# Substitutions in an antibody Fv against a Paenibacillus ESAT-6-like protein

The target, an ESAT-6-like protein from Paenibacillus: MDMSTVSEIKNKASRVSEVKSDINSEASSCYGQVNDSSSWWQGDAAKAFRTGYKELHTDIKSLISKMTSLSSNLSSLSSKVQRADDEKRLAAEAAARAEAQKKASKIMQY

The starting Fv, numbered sequentially along each chain: VH: EVQLVQSGAEVKKPGSSVKVSCKASGGSFSSYAFSWVRQAPGQGLEWMGVILPPFEDANYAQKFQGRVTITADESTSTAYMELSSLRSEDTAVYYCARADGFVIPFQFLYWGQGTLVTVSS VL: NFMLTQPHSVSESPGKTVTISCTRSSGSIASNGVQWYQQRPGSAPTTVIYDGSKRPSGVPDRFSGSIDSSSNSASLTISGLKTEDEADYYCQSSDRSTDTAVFGGGTKLTVL

The two are predicted to dock like this:
Amino acid sequence: MDMSTVSEIKNKASRVSEVKSDINSEASSCYGQVNDSSSWWQGDAAKAFRTGYKELHTDIKSLISKMTSLSSNLSSLSSKVQRADDEKRLAAEAAARAEAQKKASKIMQY
Amino acid sequence: EVQLVQSGAEVKKPGSSVKVSCKASGGSFSSYAFSWVRQAPGQGLEWMGVILPPFEDANYAQKFQGRVTITADESTSTAYMELSSLRSEDTAVYYCARADGFVIPFQFLYWGQGTLVTVSS
Amino acid sequence: NFMLTQPHSVSESPGKTVTISCTRSSGSIASNGVQWYQQRPGSAPTTVIYDGSKRPSGVPDRFSGSIDSSSNSASLTISGLKTEDEADYYCQSSDRSTDTAVFGGGTKLTVL
């Protein structure tokens, strides 16, 4: 795994979170307008429309929950990949240091 | 600029009720969820309930169900919390908190200054 | 219902890094989200992290948040600690299905 893969996963997590925030903002504003329409739009058709929008709101909440989980899981994945890469690098450095010390010790015997 | 300005401190007797107000400014009042959170002296934060647009119903923590009523007045951009049958353990600072929408209602980005309610005989 | 468990207190020296944990007892912290609030003595809480890792405008980038789905926990990390960071810190999560919220017990951060 390289740095561009970890960075790309982080960028995707950030994009999902940004889109989620936009959905929350737009849906909340739009529903506020739908709710306020009762001041100028009345009757059975208007009431049915406002009720239908409340049901859509429930679906949007479900979508938001899934997006929250996706963003969190992507962030966790990028951390996992980063730790695995760091562990590999540190193990290789330790092995190289041990080999260098072994060679130095052998030279000192003579 | 978002501001939440709460009503002043109150001293109440056991068995009475208190109603705390939270006047909101900045943005469209009917686009946001409002929660009430309290903090007893030396204790942590405790969520009490939320009101969501269109402000017809509220949802409460089980602990306060039956004693708390949360309402909103859109014309004055004001949320209210009323707690009845007060006891000495209800002595606390009461905060209102606002989300930046109501589809995700519990990201409390803005907080009122708090209202001290003291319940004593 | 669920609980959020935080350490009671943490301490660290100025300039160092501290991490405060928050573990959710049931239900996914990843899908329900987490917020972090700072409360200085005598003041109202202020938000330092929301939605797991986002910073409100004005919060310095030395505050960061993360979620570990496998342990069902969240972490607040404060690097480059300053004396002004000495405060109580609360995590908070929600149950989206019941429209309820819960705070952790709080963590007192001491900067020595």

All structures and binding effects here were predicted from computer models of the interface, not measured.

## Design 1: light S31Y and light R96F

Light S31, in CDR-L1, grazed target S65, T68 and S69, while light R96, in CDR-L3, rested against target S65 and hydrogen-bonded to T68. Replacing both with aromatics was predicted to be neutral, so the start remained the current lead. The tyrosine packed against target S65, and the phenylalanine only brushed K61 and S65. New contacts, some on the heavy chain, may have offset the lost hydrogen bond.

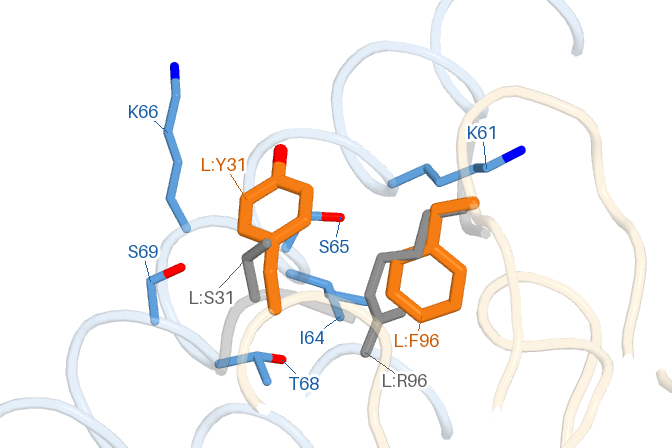
Light R96F and S31Y near target K61, S65, T68 and S69, with old side chains gray, new ones orange and target residues blue. Each close-up shows one of several predicted models, with close polar atoms joined by dashes; the text follows the consensus of the predictions, so the two can differ.

## Design 2: heavy F102Y and light S31R

Heavy F102, in CDR-H3, lay against target S28, Y31 and H57, its backbone bonded to S28; light S31 made only glancing contacts. Predicted binding was weaker. The variant could not be placed reliably, leaving it unclear whether the added hydroxyl or the arginine was responsible.

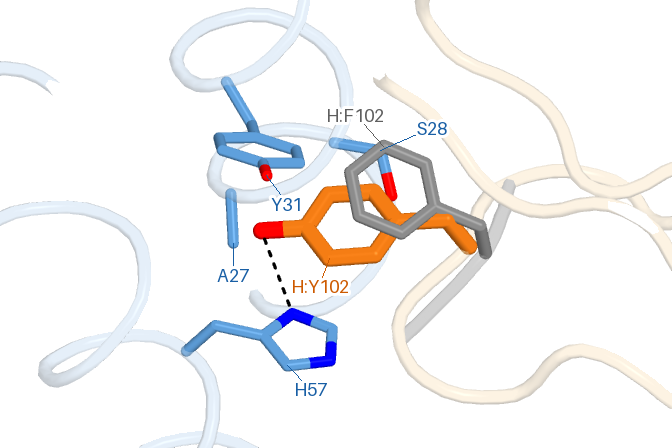
Heavy F102Y beside target A27, S28, Y31 and H57.

## Design 3: light R96S and light T98L

In CDR-L3, light R96 touched target S65 and T68, whereas light T98 had no consistent partner. This pair was predicted to be beneficial, and the design became the current lead.

The serine made no lasting contact, but the leucine packed against target K61, which also bonded to the light S97 backbone. Farther away, heavy D57 gained a salt bridge to target K54. Lysine's long hydrocarbon stem plausibly suited leucine, although neither substitution was tested alone.

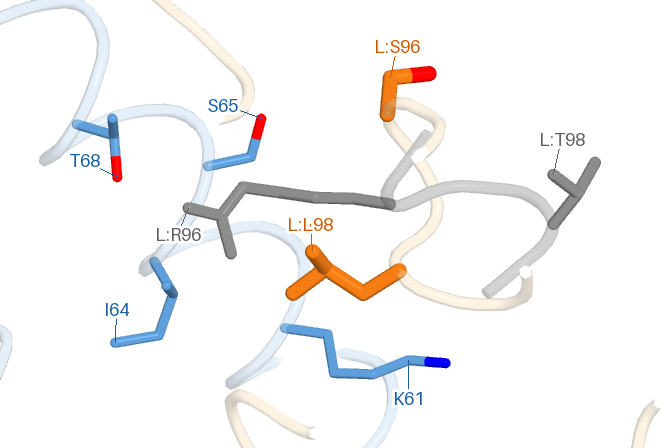
Light R96S and T98L with target K61, I64, S65 and T68.

## Design 4: heavy S31T and light D51K

Heavy S31, in CDR-H1, hydrogen-bonded to the backbone of target S28, and light D51, in CDR-L2, formed a salt bridge with target K20. The substitutions made predicted binding much weaker. No dependable structure emerged, but charge reversal was the likelier cause, since it would put a lysine opposite another lysine.

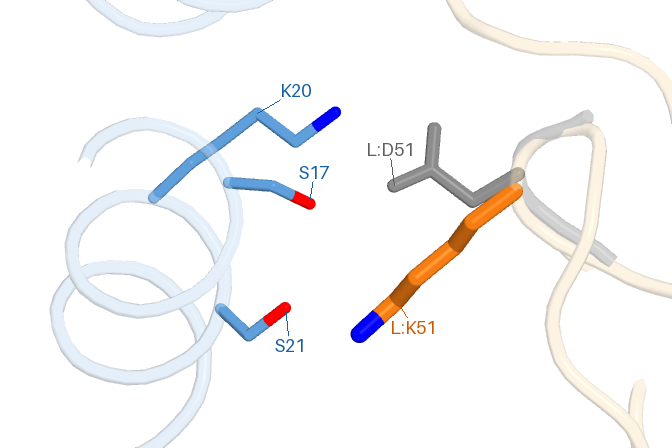
Light D51K, overlaid on the earlier design's pose, near target S17, K20 and S21.

## Design 5: heavy S28N and heavy F102G

Heavy S28, in CDR-H1, hydrogen-bonded to target D36, while heavy F102 sat against target S28, Y31, Y53 and H57. Together the changes were predicted to be deleterious. Asparagine preserved the bond to target D36, but glycine kept only a backbone bond to target S28, and heavy F55 lost packing too. Position 102 probably needed a side chain to engage this patch or steady the loop.

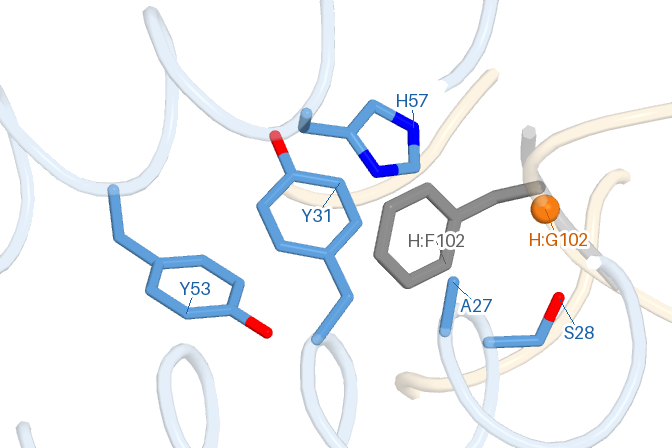
Heavy F102G among target S28, Y31, Y53 and H57.

## Design 6: heavy D100E and light A30L

Heavy D100, in CDR-H3, skimmed target N24, and light A30, in CDR-L1, skimmed target T68, S69 and S72. Predicted binding was about the same, and neither substitution was kept. Glutamate still hardly reached target N24, while leucine settled against target S72. A small polar serine presumably offered the leucine little hydrophobic surface to bury.

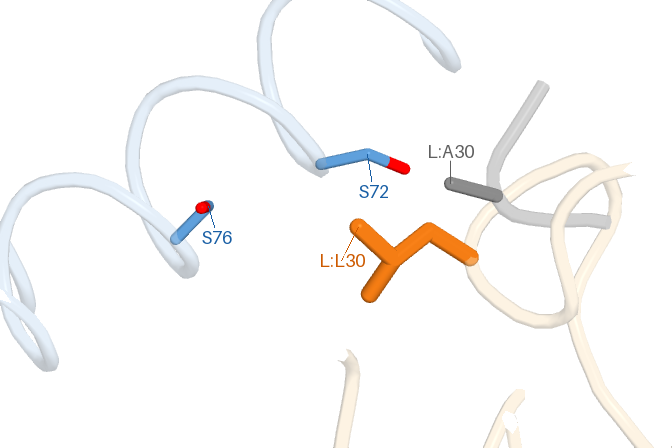
Light A30L next to target S72 and S76.

## Design 7: heavy G101H and heavy I104N

Within CDR-H3, heavy G101 lightly touched target N24 and S28. Heavy I104 packed against target N24 and I64 and bonded to N24 through its backbone. This combination was predicted to be strongly deleterious, and its binding geometry was uncertain. Histidine may have crowded the loop, or asparagine may have been a poor partner for the hydrophobic target I64.

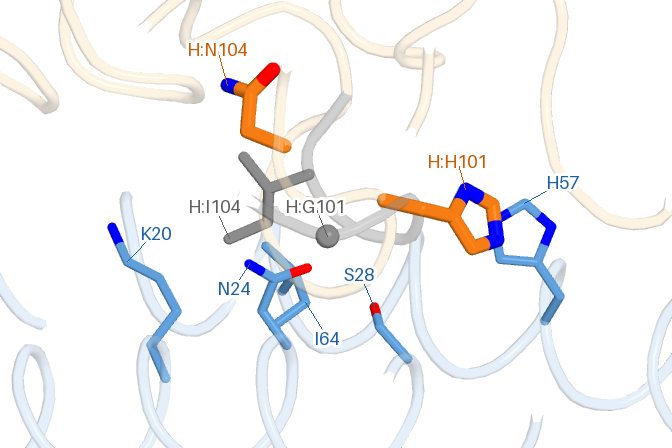
Heavy I104N and G101H, overlaid on the earlier design's pose, with target K20, N24, S28, H57 and I64.

## Design 8: heavy F55L and heavy I104N

Heavy F55, in CDR-H2, leaned on target Y31, K54 and H57, and heavy I104 on target N24 and I64. Predicted binding was far weaker, with no trustworthy placement. Two large losses sharing heavy I104N cast suspicion on that substitution, though removing the aromatic ring could also have mattered.

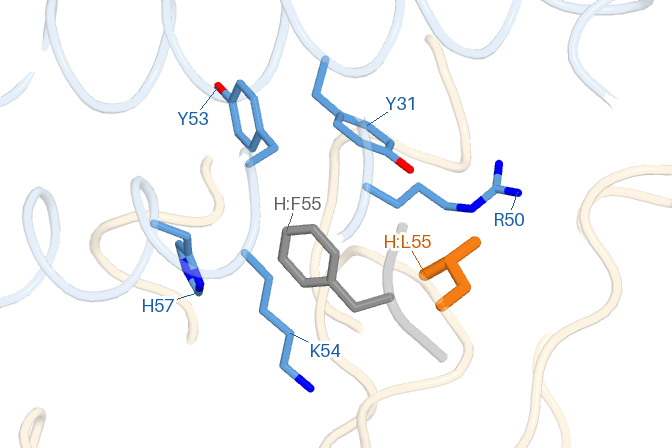
Heavy F55L, overlaid on the earlier design's pose, beside target Y31, Y53, K54 and H57.

## Design 9: heavy V103Y and light S31Y

Heavy V103, in CDR-H3, contacted target N24, H57 and I60, with a backbone bond to N24. In the current lead, light S31 hydrogen-bonded to target S69. With two tyrosines, predicted binding was stronger, and both were carried forward.

Heavy Y103 kept the backbone bond, spread across target A27, S28, H57, I60, K61 and I64, and hydrogen-bonded to H57. Light Y31 covered target S69 and S72. The broader packing likely outweighed losses elsewhere, including the heavy D57 salt bridge, but each tyrosine's share was unresolved.

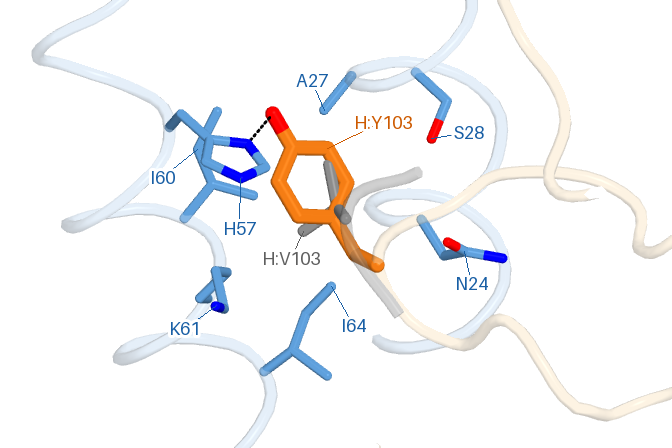
Heavy V103Y among target N24, A27, H57, I60, K61 and I64.

## Design 10: heavy P54R and heavy Y103N

Heavy P54, in CDR-H2, rested on target Y31 and N35, while heavy Y103 spanned the patch around target A27 and I60. Replacing them was predicted to be highly deleterious. The modelling settled on no clear arrangement; asparagine may have sacrificed nonpolar packing, and arginine may have disturbed a loop shaped by proline.

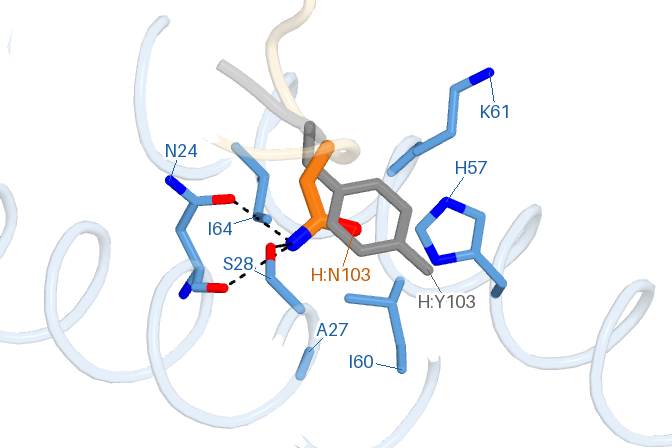
Heavy Y103N with target N24, A27, H57, I60, K61 and I64.

## Design 11: heavy F102N and heavy Y103V

Heavy F102 packed against target S28, Y31 and H57, next to the broad footprint of heavy Y103, which included a hydrogen bond to target H57. Exchanging both rings for smaller side chains gave stronger predicted binding, making this the current lead.

Heavy N102 stayed against target S28 and Y31, and hydrogen-bonded to S28 and H57 through both its side chain and its backbone. The restored valine touched target A27, I60 and K61, and heavy P53 gained packing and a backbone bond with target Y31. A polar network apparently more than replaced the aromatic bulk, though the two substitutions may have depended on each other.

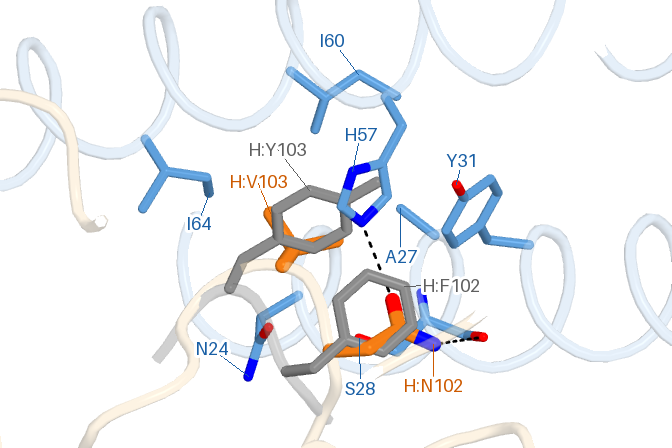
Heavy Y103V and F102N near target A27, S28, Y31, H57 and I60.

## Design 12: heavy N102I and light D51E

Heavy N102 hydrogen-bonded to target S28 and H57, and light D51 paired with target K20. Predicted binding became much weaker. Glutamate retained the salt bridge, but isoleucine kept only a backbone bond to target S28 and packing against Y31. Heavy S30 and P53 lost hydrogen bonds as well. Isoleucine's lack of polar side-chain atoms was the likelier explanation, although a cost from the longer glutamate remained possible.

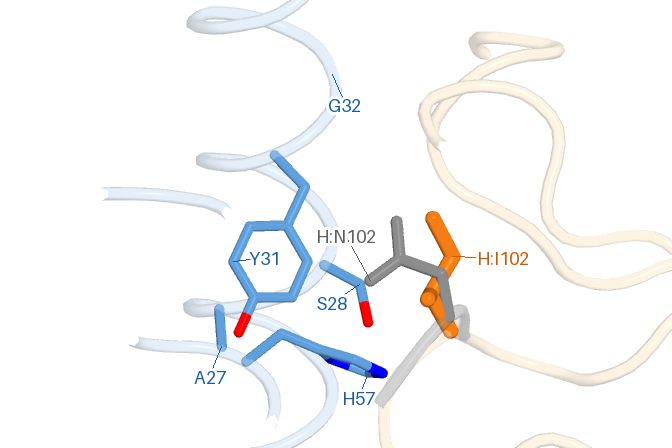
Heavy N102I beside target S28, Y31, G32 and H57.

## Design 13: heavy S30N and heavy P54S

Heavy S30, in CDR-H1, sat against target G32 and hydrogen-bonded to D36; heavy P54 now only grazed target Y31 and N35. The pair was predicted to be severely deleterious. Asparagine kept the bond to target D36 without the G32 packing, and serine bonded to target N35, but neighboring heavy P53 lost its hold on target Y31 and N35. Heavy P54 may therefore have mattered mainly by shaping the loop.

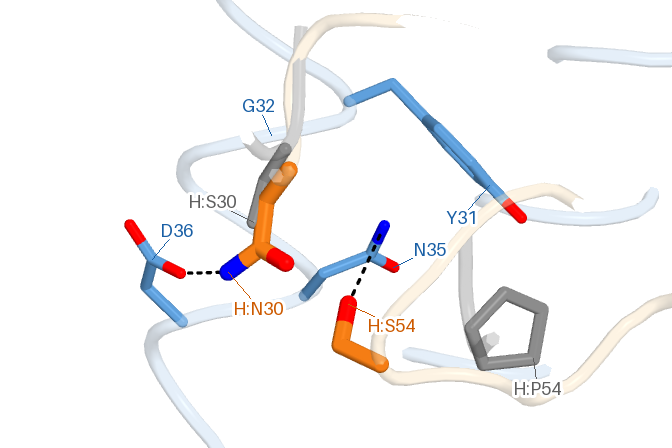
Heavy S30N and P54S with target Y31, G32, N35 and D36.

## Design 14: heavy I104T and light K54Y

Heavy I104 lay against target N24 and I64, while light K54, in CDR-L2, hydrogen-bonded to target S17 and S21. Relative to the current lead, predicted binding was far weaker. No reliable pose showed why, but threonine offers less hydrophobic surface, and tyrosine probably could not reproduce lysine's hydrogen bonds.

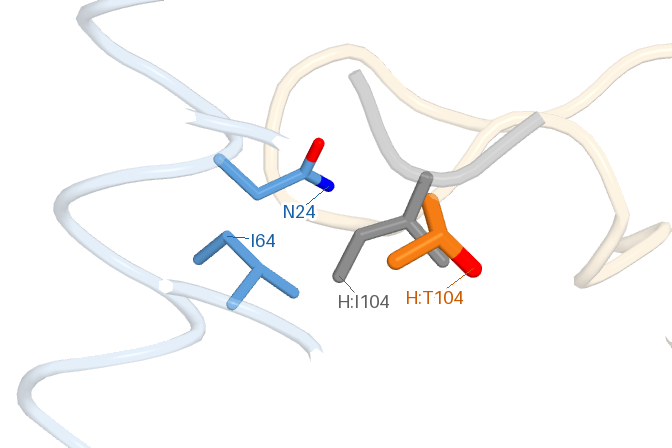
Heavy I104T, overlaid on the earlier design's pose, near target N24 and I64.

## What the predictions favored

The best overall was design 11: VH: EVQLVQSGAEVKKPGSSVKVSCKASGGSFSSYAFSWVRQAPGQGLEWMGVILPPFEDANYAQKFQGRVTITADESTSTAYMELSSLRSEDTAVYYCARADGNVIPFQFLYWGQGTLVTVSS VL: NFMLTQPHSVSESPGKTVTISCTRSSGSIAYNGVQWYQQRPGSAPTTVIYDGSKRPSGVPDRFSGSIDSSSNSASLTISGLKTEDEADYYCQSSDSSLDTAVFGGGTKLTVL

It carried heavy F102N and light S31Y, R96S and T98L. Its predicted binding was much stronger than the start's, and its interface was modelled with moderate confidence.

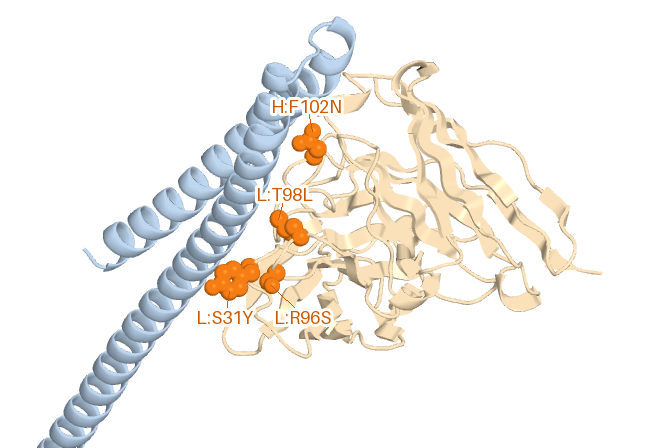
The whole final complex, with the target pale blue, the binder pale orange and side chains that differ from the start as orange spheres.

On this helical surface, the predictions favored a CDR-H3 that mixed polar and nonpolar contacts. Asparagine at heavy 102 bonded to target S28 and H57, valine at heavy 103 met target A27 and I60, and isoleucine at heavy 104 met target N24 and I64. Tyrosine also fitted at heavy 103 when phenylalanine preceded it.

Around that core, they favored an acidic light D51 opposite target K20, a hydrogen-bond donor in light K54 near target S17 and S21, and an aromatic light Y31 against target S69. Nonpolar light L98 and acidic light D99 together engaged target K61. Heavy S30 and the prolines at heavy 53 and 54 suited the stretch from target Y31 to D36.

They disfavored designs with a positive charge at light 51, a polar residue at heavy 104, a replacement for heavy P54, or glycine, isoleucine or tyrosine at heavy 102. Because the substitutions came in pairs, each of these single-position preferences remained an inference.